# Side-chain replacements in a minibinder against HicA

A tryptophan sits on a helix of HicA, from Enterobacterales, beside strands that mix hydrophobic side chains with arginine, lysine and glutamate. This surface was the target site for a 64-residue minibinder with two helices. Every structure and every effect on binding described here was computed, and none was measured.

Target sequence: MEIEYPNKESGCRRQKTLSDVFSRPINGSIKWSDIEALFTALGAEIHEREGSRIAVLLNGEKRIFHRPHPRPTTDKGAVNSIRIWLDSLGIKP

Starting binder: QKKMTKKEIIKTLKRIKDDTELMEYTAKFFKEQGDKASVKRAEKDLKDDDKRSKKLIKLLKELQ

Here is the predicted structure of the unmutated complex.
């Protein structure tokens, strides 16, 4: 799937985030803010829910994720789940 | 201080119900993928949702 980003600078960062999500071994250093920015760049709707929850609607599918706290980084389990979800939607680096 | 109206309570209960259903669906996905941390978080959320719903239902009964 070809991904078209709004501009070159944000596209470079979003593409790096996408590549990092698919990295092996699993990258535990990805900032959650970069995950959300990637979702938005892919055309997702992000809806805030109770507490730390967000609902992410992307390509007709919806999932609930938790913003990590107090740490800014996304744990490896969540990165793996995001990778599998994006792959199932045909989204790859 | 602003108190919740009957209408706001009903709306919130509907939102909690929708989120609970989506959380159960998402938790099934996490379980199938072996994402134990996400399953654990989903289970905590389901417990919190149940607790919050019970509080709101009690409040709604007091307003009727």
């Amino acid at each position: 799937m070809e991904i078209e980003y709004p501009n070159k600078e944000s596209g470079c960062r979003r593409q790096k985030t996408l590549s990092d999500v698919f990295s092996r071994p699993i990258n535990g250093s990805i900032k959650w803010s970069d995950i959300e920015a990637l979702f938005t760049a892919l055309g997702a709707e992000i809806h805030e829910r109770e507490g730390s929850r967000i609902a992410v609607l992307l390509n007709g599918e919806k999932r609930i994720f938790h913003r990590p706290h107090p740490r800014p980084t996304t744990d490896k389990g969540a990165v793996n789940s995001i990778r599998i979800w994006l792959d199932s939607l045909g989204i790859k680096p | 201080q602003k108190k919740m109206t009957k209408k706001e309570i009903i709306k919130t209960l509907k939102r909690i119900k929708d989120d609970t259903e989506l959380m159960e669906y998402t938790a099934k996905f996490f379980k199938e993928q072996g994402d134990k941390a996400s399953v654990k978080r989903a289970e905590k959320d389901l417990k919190d949702d149940d607790k919050r719903s019970k509080k709101l239902i009690k409040l709604l009964k007091e307003l009727q």

In the starting model, binder helix 1 lay across the target's strands and reached I84 and W85 of HicA, while helix 2 supplied mostly charged contacts. Each mutant was made from the best design so far and compared with it.

## 1. R41K and R52H

On binder helix 2, R41 formed a salt bridge with target D75, and R52 formed one with target E50. Carrying R41K and R52H, the complex was predicted to be less stable, and the starting design was retained. The mutant could not be placed reliably on HicA. Histidine is shorter than arginine and mostly uncharged, so a weaker pairing with E50 was plausible, although R41K may also have contributed.

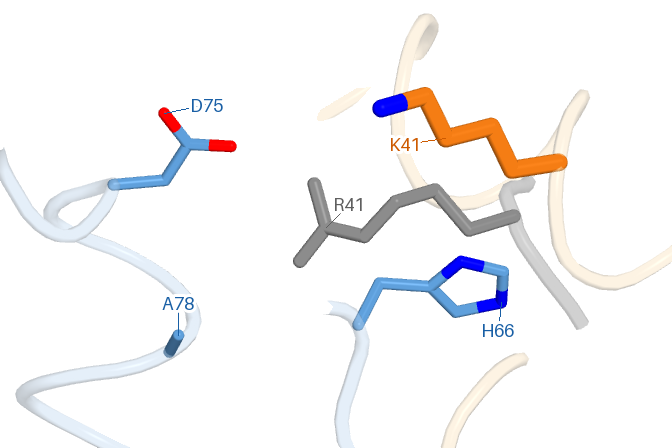
R41K near target H66, D75 and A78, with the old side chain in gray, the new one in orange and target residues in blue. Dashes in these pictures mark polar contacts in a single prediction; the text follows the consensus of the predictions, so the two can differ.

## 2. D49W

D49W removed a helix 2 aspartate that paired with target R53. With this replacement, predicted binding went down, and the mutant was set aside. No dependable binding geometry emerged. Tryptophan can stack against arginine, but here it probably could not make up for the lost negative charge.

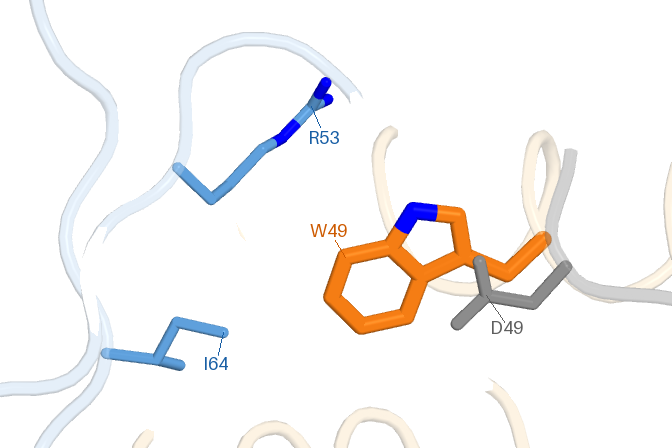
D49W beside target R53 and I64.

## 3. L22R and R52Y

L22R changed a helix 1 leucine resting against target K62 and I64, while R52Y changed the partner of target E50. The prediction was for a much worse binder, whose position on HicA was uncertain. Arginine at position 22 would have brought positive charge to a partly nonpolar patch beside a lysine, and tyrosine could not form the salt bridge. Either could have been costly.

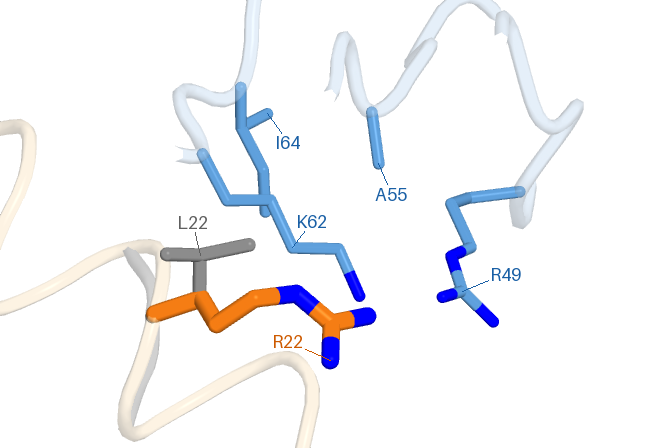
L22R near target R49, A55, K62 and I64, with the mutant overlaid on the earlier design's pose.

## 4. L22D, A27V, Q33D and R52D

Aspartate replaced binder L22, Q33 and R52, which touched target K62 and I64, I84, and E50, respectively. A27V altered a helix 1 residue with no consistent target contact. The modelled complex appeared far less stable than that of the starting design, and its arrangement was unresolved. Loss of the leucine and a charge reversal opposite E50 were likely liabilities, but their effects could not be separated.

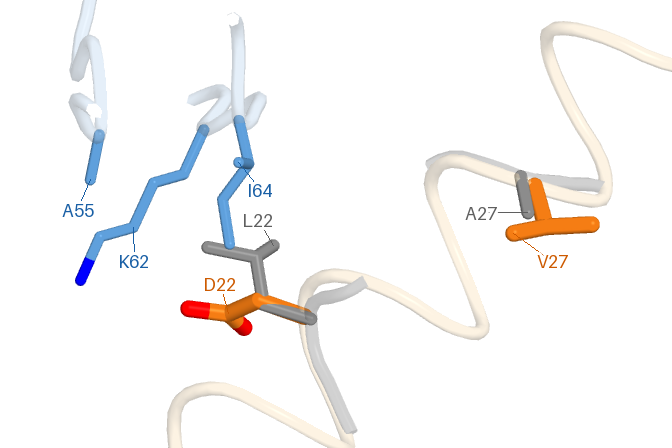
L22D and A27V with target A55, K62 and I64, the mutant superimposed on the earlier design's pose.

## 5. Q33K

Binder Q33, late in helix 1, lay against target I84. When it became lysine, predicted binding went up, and Q33K was carried forward. K33 still touched I84, and binder T26 gained a contact with target I64. The methylene groups of lysine can cover a hydrophobic neighbour while its charge stays in water. That may have helped, although no new salt bridge appeared to explain the gain.

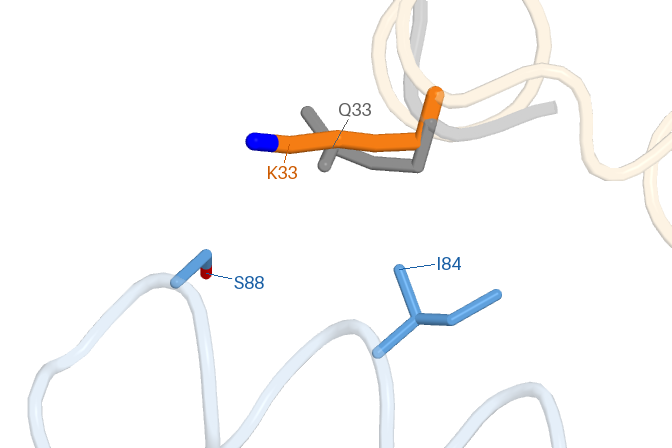
Q33K beside target I84 and S88, with the old binder overlaid on the new pose.

## 6. K33E and S38D

K33E reversed the charge beside target I84, and S38D replaced a helix 2 serine that hydrogen-bonded to target S81 in the best design so far. This mutant was computed to be a probably worse binder and was dropped. E33 kept the I84 contact, but D38 lay near the similarly charged target D75. Among other changes, binder Y25 lost its hydrogen bond to target E61, and binder F29 and F30 lost contact with target S88 and I84, respectively. Repulsion from D75 may have disturbed the fit, though K33E could have shared the blame.

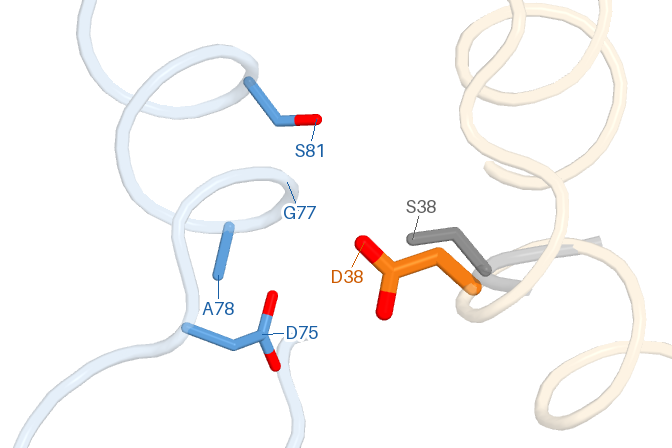
S38D among target D75, G77, A78 and S81, with the old binder overlaid on the new pose.

## 7. L59E

Binder L59, on helix 2, made no lasting contact with HicA. With L59E, the predicted complex appeared about as stable as before, and the replacement was not kept. The glutamate did not engage the target either, which probably explained the indifference.

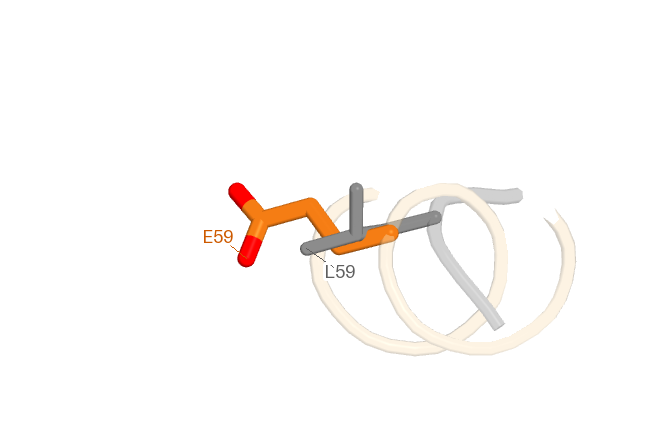
L59E, with no target residue near enough to be drawn.

## 8. F29R

The ring of binder F29, on helix 1, nestled among target R63, I84, W85 and S88. When it was exchanged for arginine, predicted binding fell steeply. The mutant had no trustworthy placement. The likely cause was the loss of an aromatic ring from a largely nonpolar niche, perhaps aggravated by positive charge next to R63.

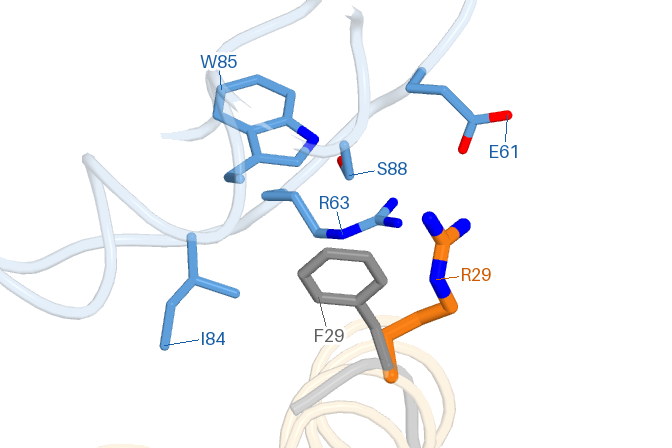
F29R among target E61, R63, I84, W85 and S88, with the mutant overlaid on the earlier design's pose.

## 9. S38T and K55R

Both replacements lay on binder helix 2, where S38 hydrogen-bonded to target S81 and K55 had no regular partner on HicA. The prediction pointed to a better binder, which became the best design so far. T38 only grazed target G77 and S81, and R55 stayed out of the interface. Binder Y25 gained contact with target R63, while binder D35 lost its hydrogen bond to S81. A small adjustment in packing was possible, but the contacts did not clearly explain the gain.

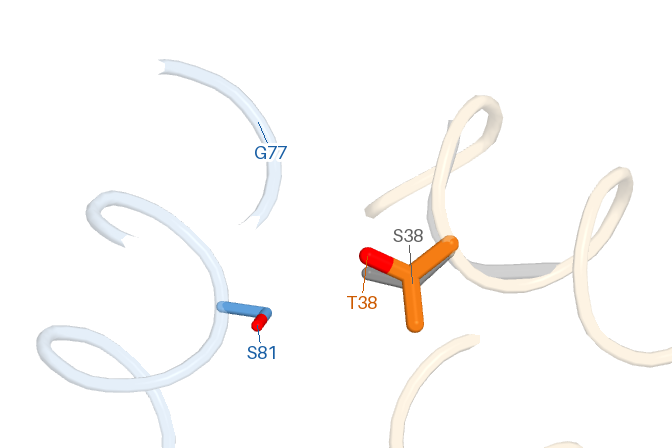
S38T beside target G77 and S81.

## 10. K2R, K31R, A42L and S53A

None of the original residues touched HicA consistently: binder K2 lay in a loop, K31 on helix 1, and A42 and S53 on helix 2. Carrying all four replacements, the complex was predicted to be more stable, and all were kept. Only L42 reached the target, brushing I64. Elsewhere, binder D19 gained a salt bridge with target R53 and a hydrogen bond to the backbone of target E50, and binder L22 reached target A55. The group may have seated helix 1 more closely, but no single member could be credited.

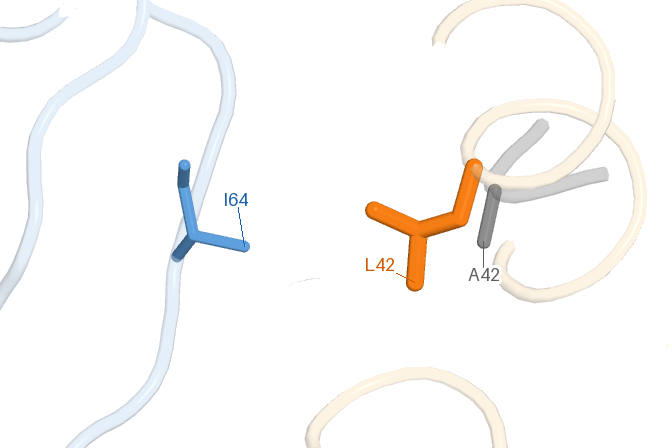
A42L next to target I64.

## 11. R15Q, T26Q, F30Q and D35S

On helix 1, R15 paired with target E50, hydrogen-bonded to the backbone of target E48 and lay near the like charge of target R49. Binder T26 rested on target R63 and I64 and bonded to the I64 backbone. Binder F30 touched target F65, S81 and I84, and the binder's loop residue D35 touched I84. With all four replaced, predicted binding dropped sharply.

The binder shifted. Q15 hydrogen-bonded to R49, Q26 kept the threonine's contacts, Q30 made only a hydrogen bond to S81, and S35 scarcely reached target G77. Binder D19 and L22 lost their recently gained contacts. Removal of the F30 ring was a plausible cause, though it was not tested alone.

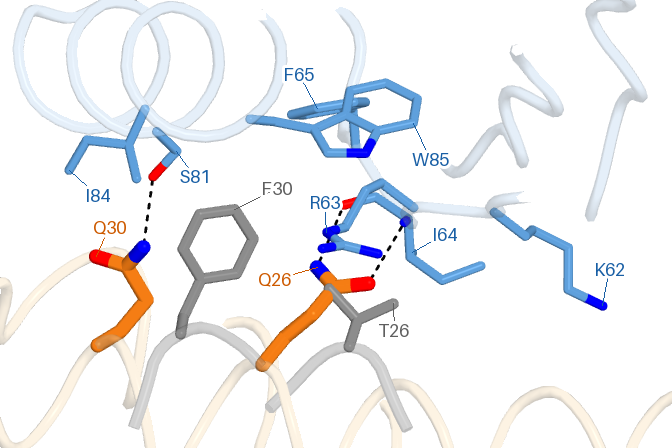
T26Q and F30Q with target K62, R63, I64, F65, S81, I84 and W85.

## 12. L22W and L42M

Binder L22 fitted among target A55, K62, R63 and I64, while binder L42 lightly touched I64. With tryptophan and methionine in their respective places, the mutant was expected to bind far more weakly. W22 lay against target G60, E61 and K62, and M42 had no persistent contact. Binder D19 gave up its bonds to target E50 and R53 and paired with K62. The indole was probably too large for the leucine's place, although L42M could also have mattered.

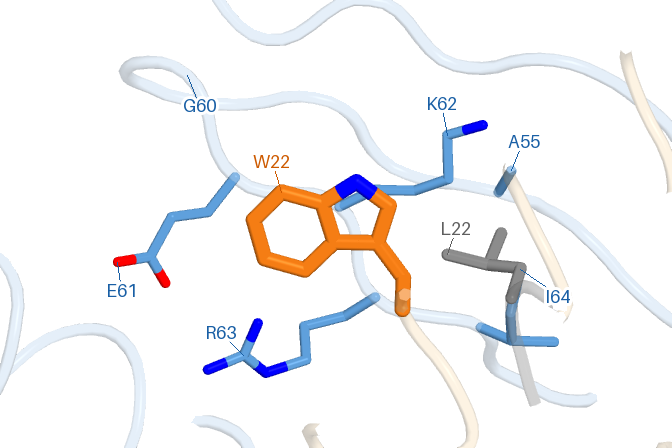
L22W with target A55 and the stretch from G60 to I64.

## 13. L22D

The same leucine, touching target A55, K62, R63 and I64, was next replaced alone by aspartate. The modelled complex appeared far less stable than that of the best design so far. D22 formed a salt bridge with K62 but lost the leucine's other contacts, and binder T26 no longer packed against I64. A new ion pair apparently could not repay the loss of nonpolar packing. Together with the arginine and tryptophan mutants, this suggested that position 22 needed both hydrophobic character and moderate size.

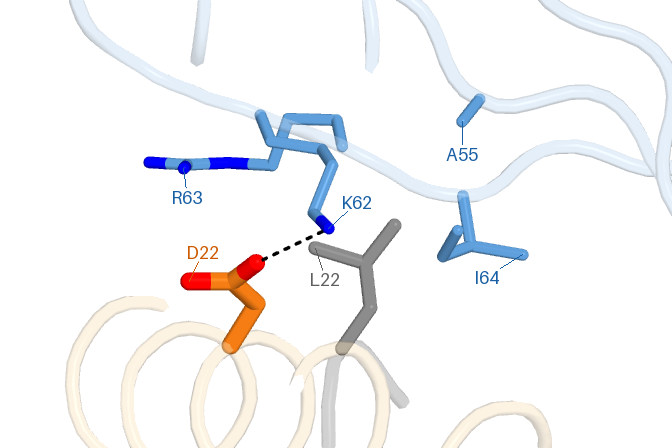
L22D among target A55, K62, R63 and I64.

## 14. F29S

F29S put a small polar side chain in place of the binder ring that touched target R63, I84, W85 and S88. Predicted binding went down greatly, and no reliable bound arrangement was found. Serine added no charge, so the loss it shared with F29R was most simply attributed to the missing phenyl ring.

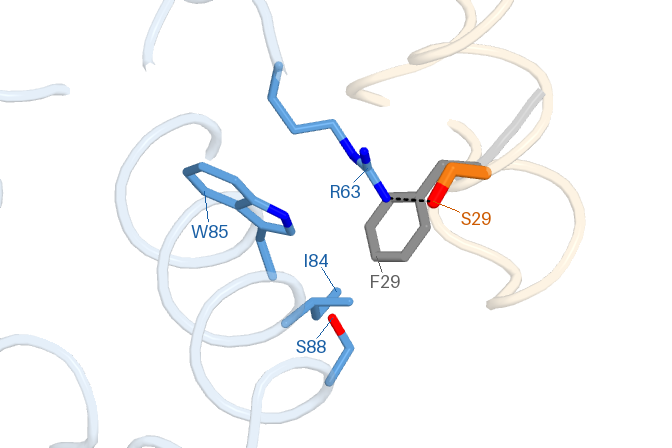
F29S facing target R63, I84, W85 and S88.

## 15. F29M, F30G, D35F and L42F

Binder F29 and F30 together covered target R63, F65, S81, I84, W85 and S88. Binder D35 touched I84, and binder L42 grazed target I64. With these four replaced, the prediction was for a far worse binder.

The binder moved, and neither M29 nor G30 held any contact with HicA. F35 met target I26, K76, G77 and N80, while F42 met target I64 and H66. Rings added elsewhere seemingly did not substitute for the original pair, and glycine may also have weakened helix 1.

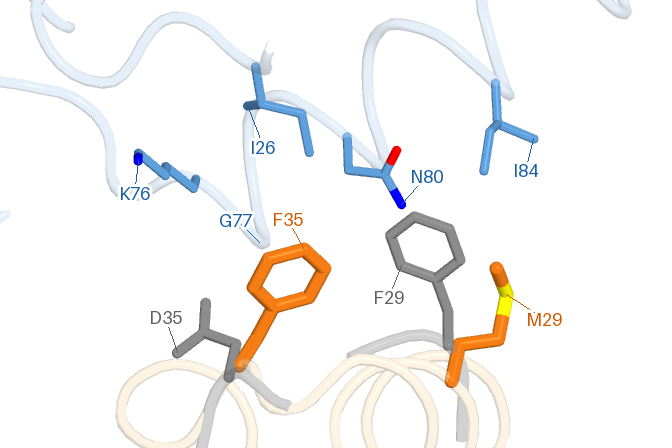
D35F and F29M with target I26, K76, G77, N80 and I84, the old binder superimposed on the new pose.

## 16. R15K

Binder R15 bonded to the backbone of target E48 and paired with target E50, close to the positive charge of target R49. Carrying R15K, the complex was predicted to be about equally stable, so arginine stayed. K15 lay against E50 and kept the salt bridge, but lost both the backbone bond and the close approach to R49. These changes may have cancelled, or the positive charge alone may have sufficed.

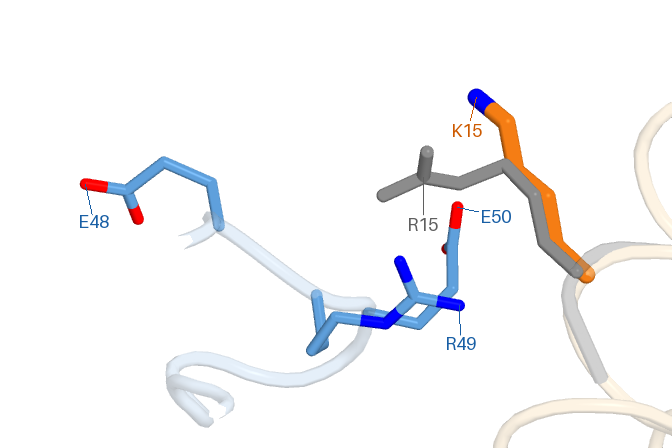
R15K beside target E48, R49 and E50.

## 17. D50A

Binder D50, on helix 2, had no stable partner on HicA. When it became alanine, predicted binding stayed about level, and the replacement was not adopted. A50 likewise did not engage the target. Binder R41 gained a salt bridge with target D75, without evident net benefit.

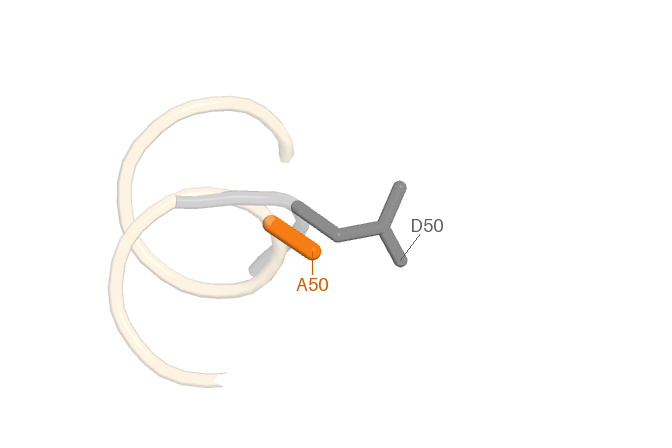
D50A, with no target residue close enough to appear.

## The resulting design

The best design overall was mutant 10, which carried K2R, K31R, Q33K, S38T, A42L, S53A and K55R. It was predicted to bind far better than the starting design, and its interface was modelled with confidence.

Final binder: QRKMTKKEIIKTLKRIKDDTELMEYTAKFFREKGDKATVKRLEKDLKDDDKRAKRLIKLLKELQ

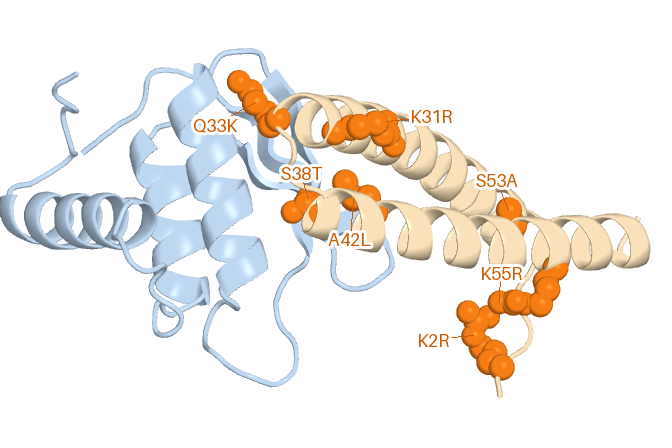
The whole final complex, with HicA in pale blue, the binder in pale orange and side chains that differ from the start as orange spheres.

## What the predictions favored against HicA

The predictions favored a hydrophobic face on binder helix 1. The clearest evidence was for leucine at position 22, against target A55 and K62 to I64, and phenylalanine at 29, against target R63, I84 and W85. Binder M23, T26 and F30 extended that face, although none was tested alone. Lysine was preferred to glutamine at position 33, beside target I84.

Around this core, the favored design matched the target's charges. Binder D19, D45 and D49 paired with target R53, while binder R52 and either arginine or lysine at 15 paired with target E50. Threonine at 38 and leucine at 42 were favored only as members of groups, and binder positions 50 and 59 tolerated the replacements tried.

The changes to avoid, by these predictions, were charge or great bulk at position 22, loss of the ring at 29 and probably at 30, and loss of the charge at 49 and probably at 52. An acidic side chain near target D75 was also suspect.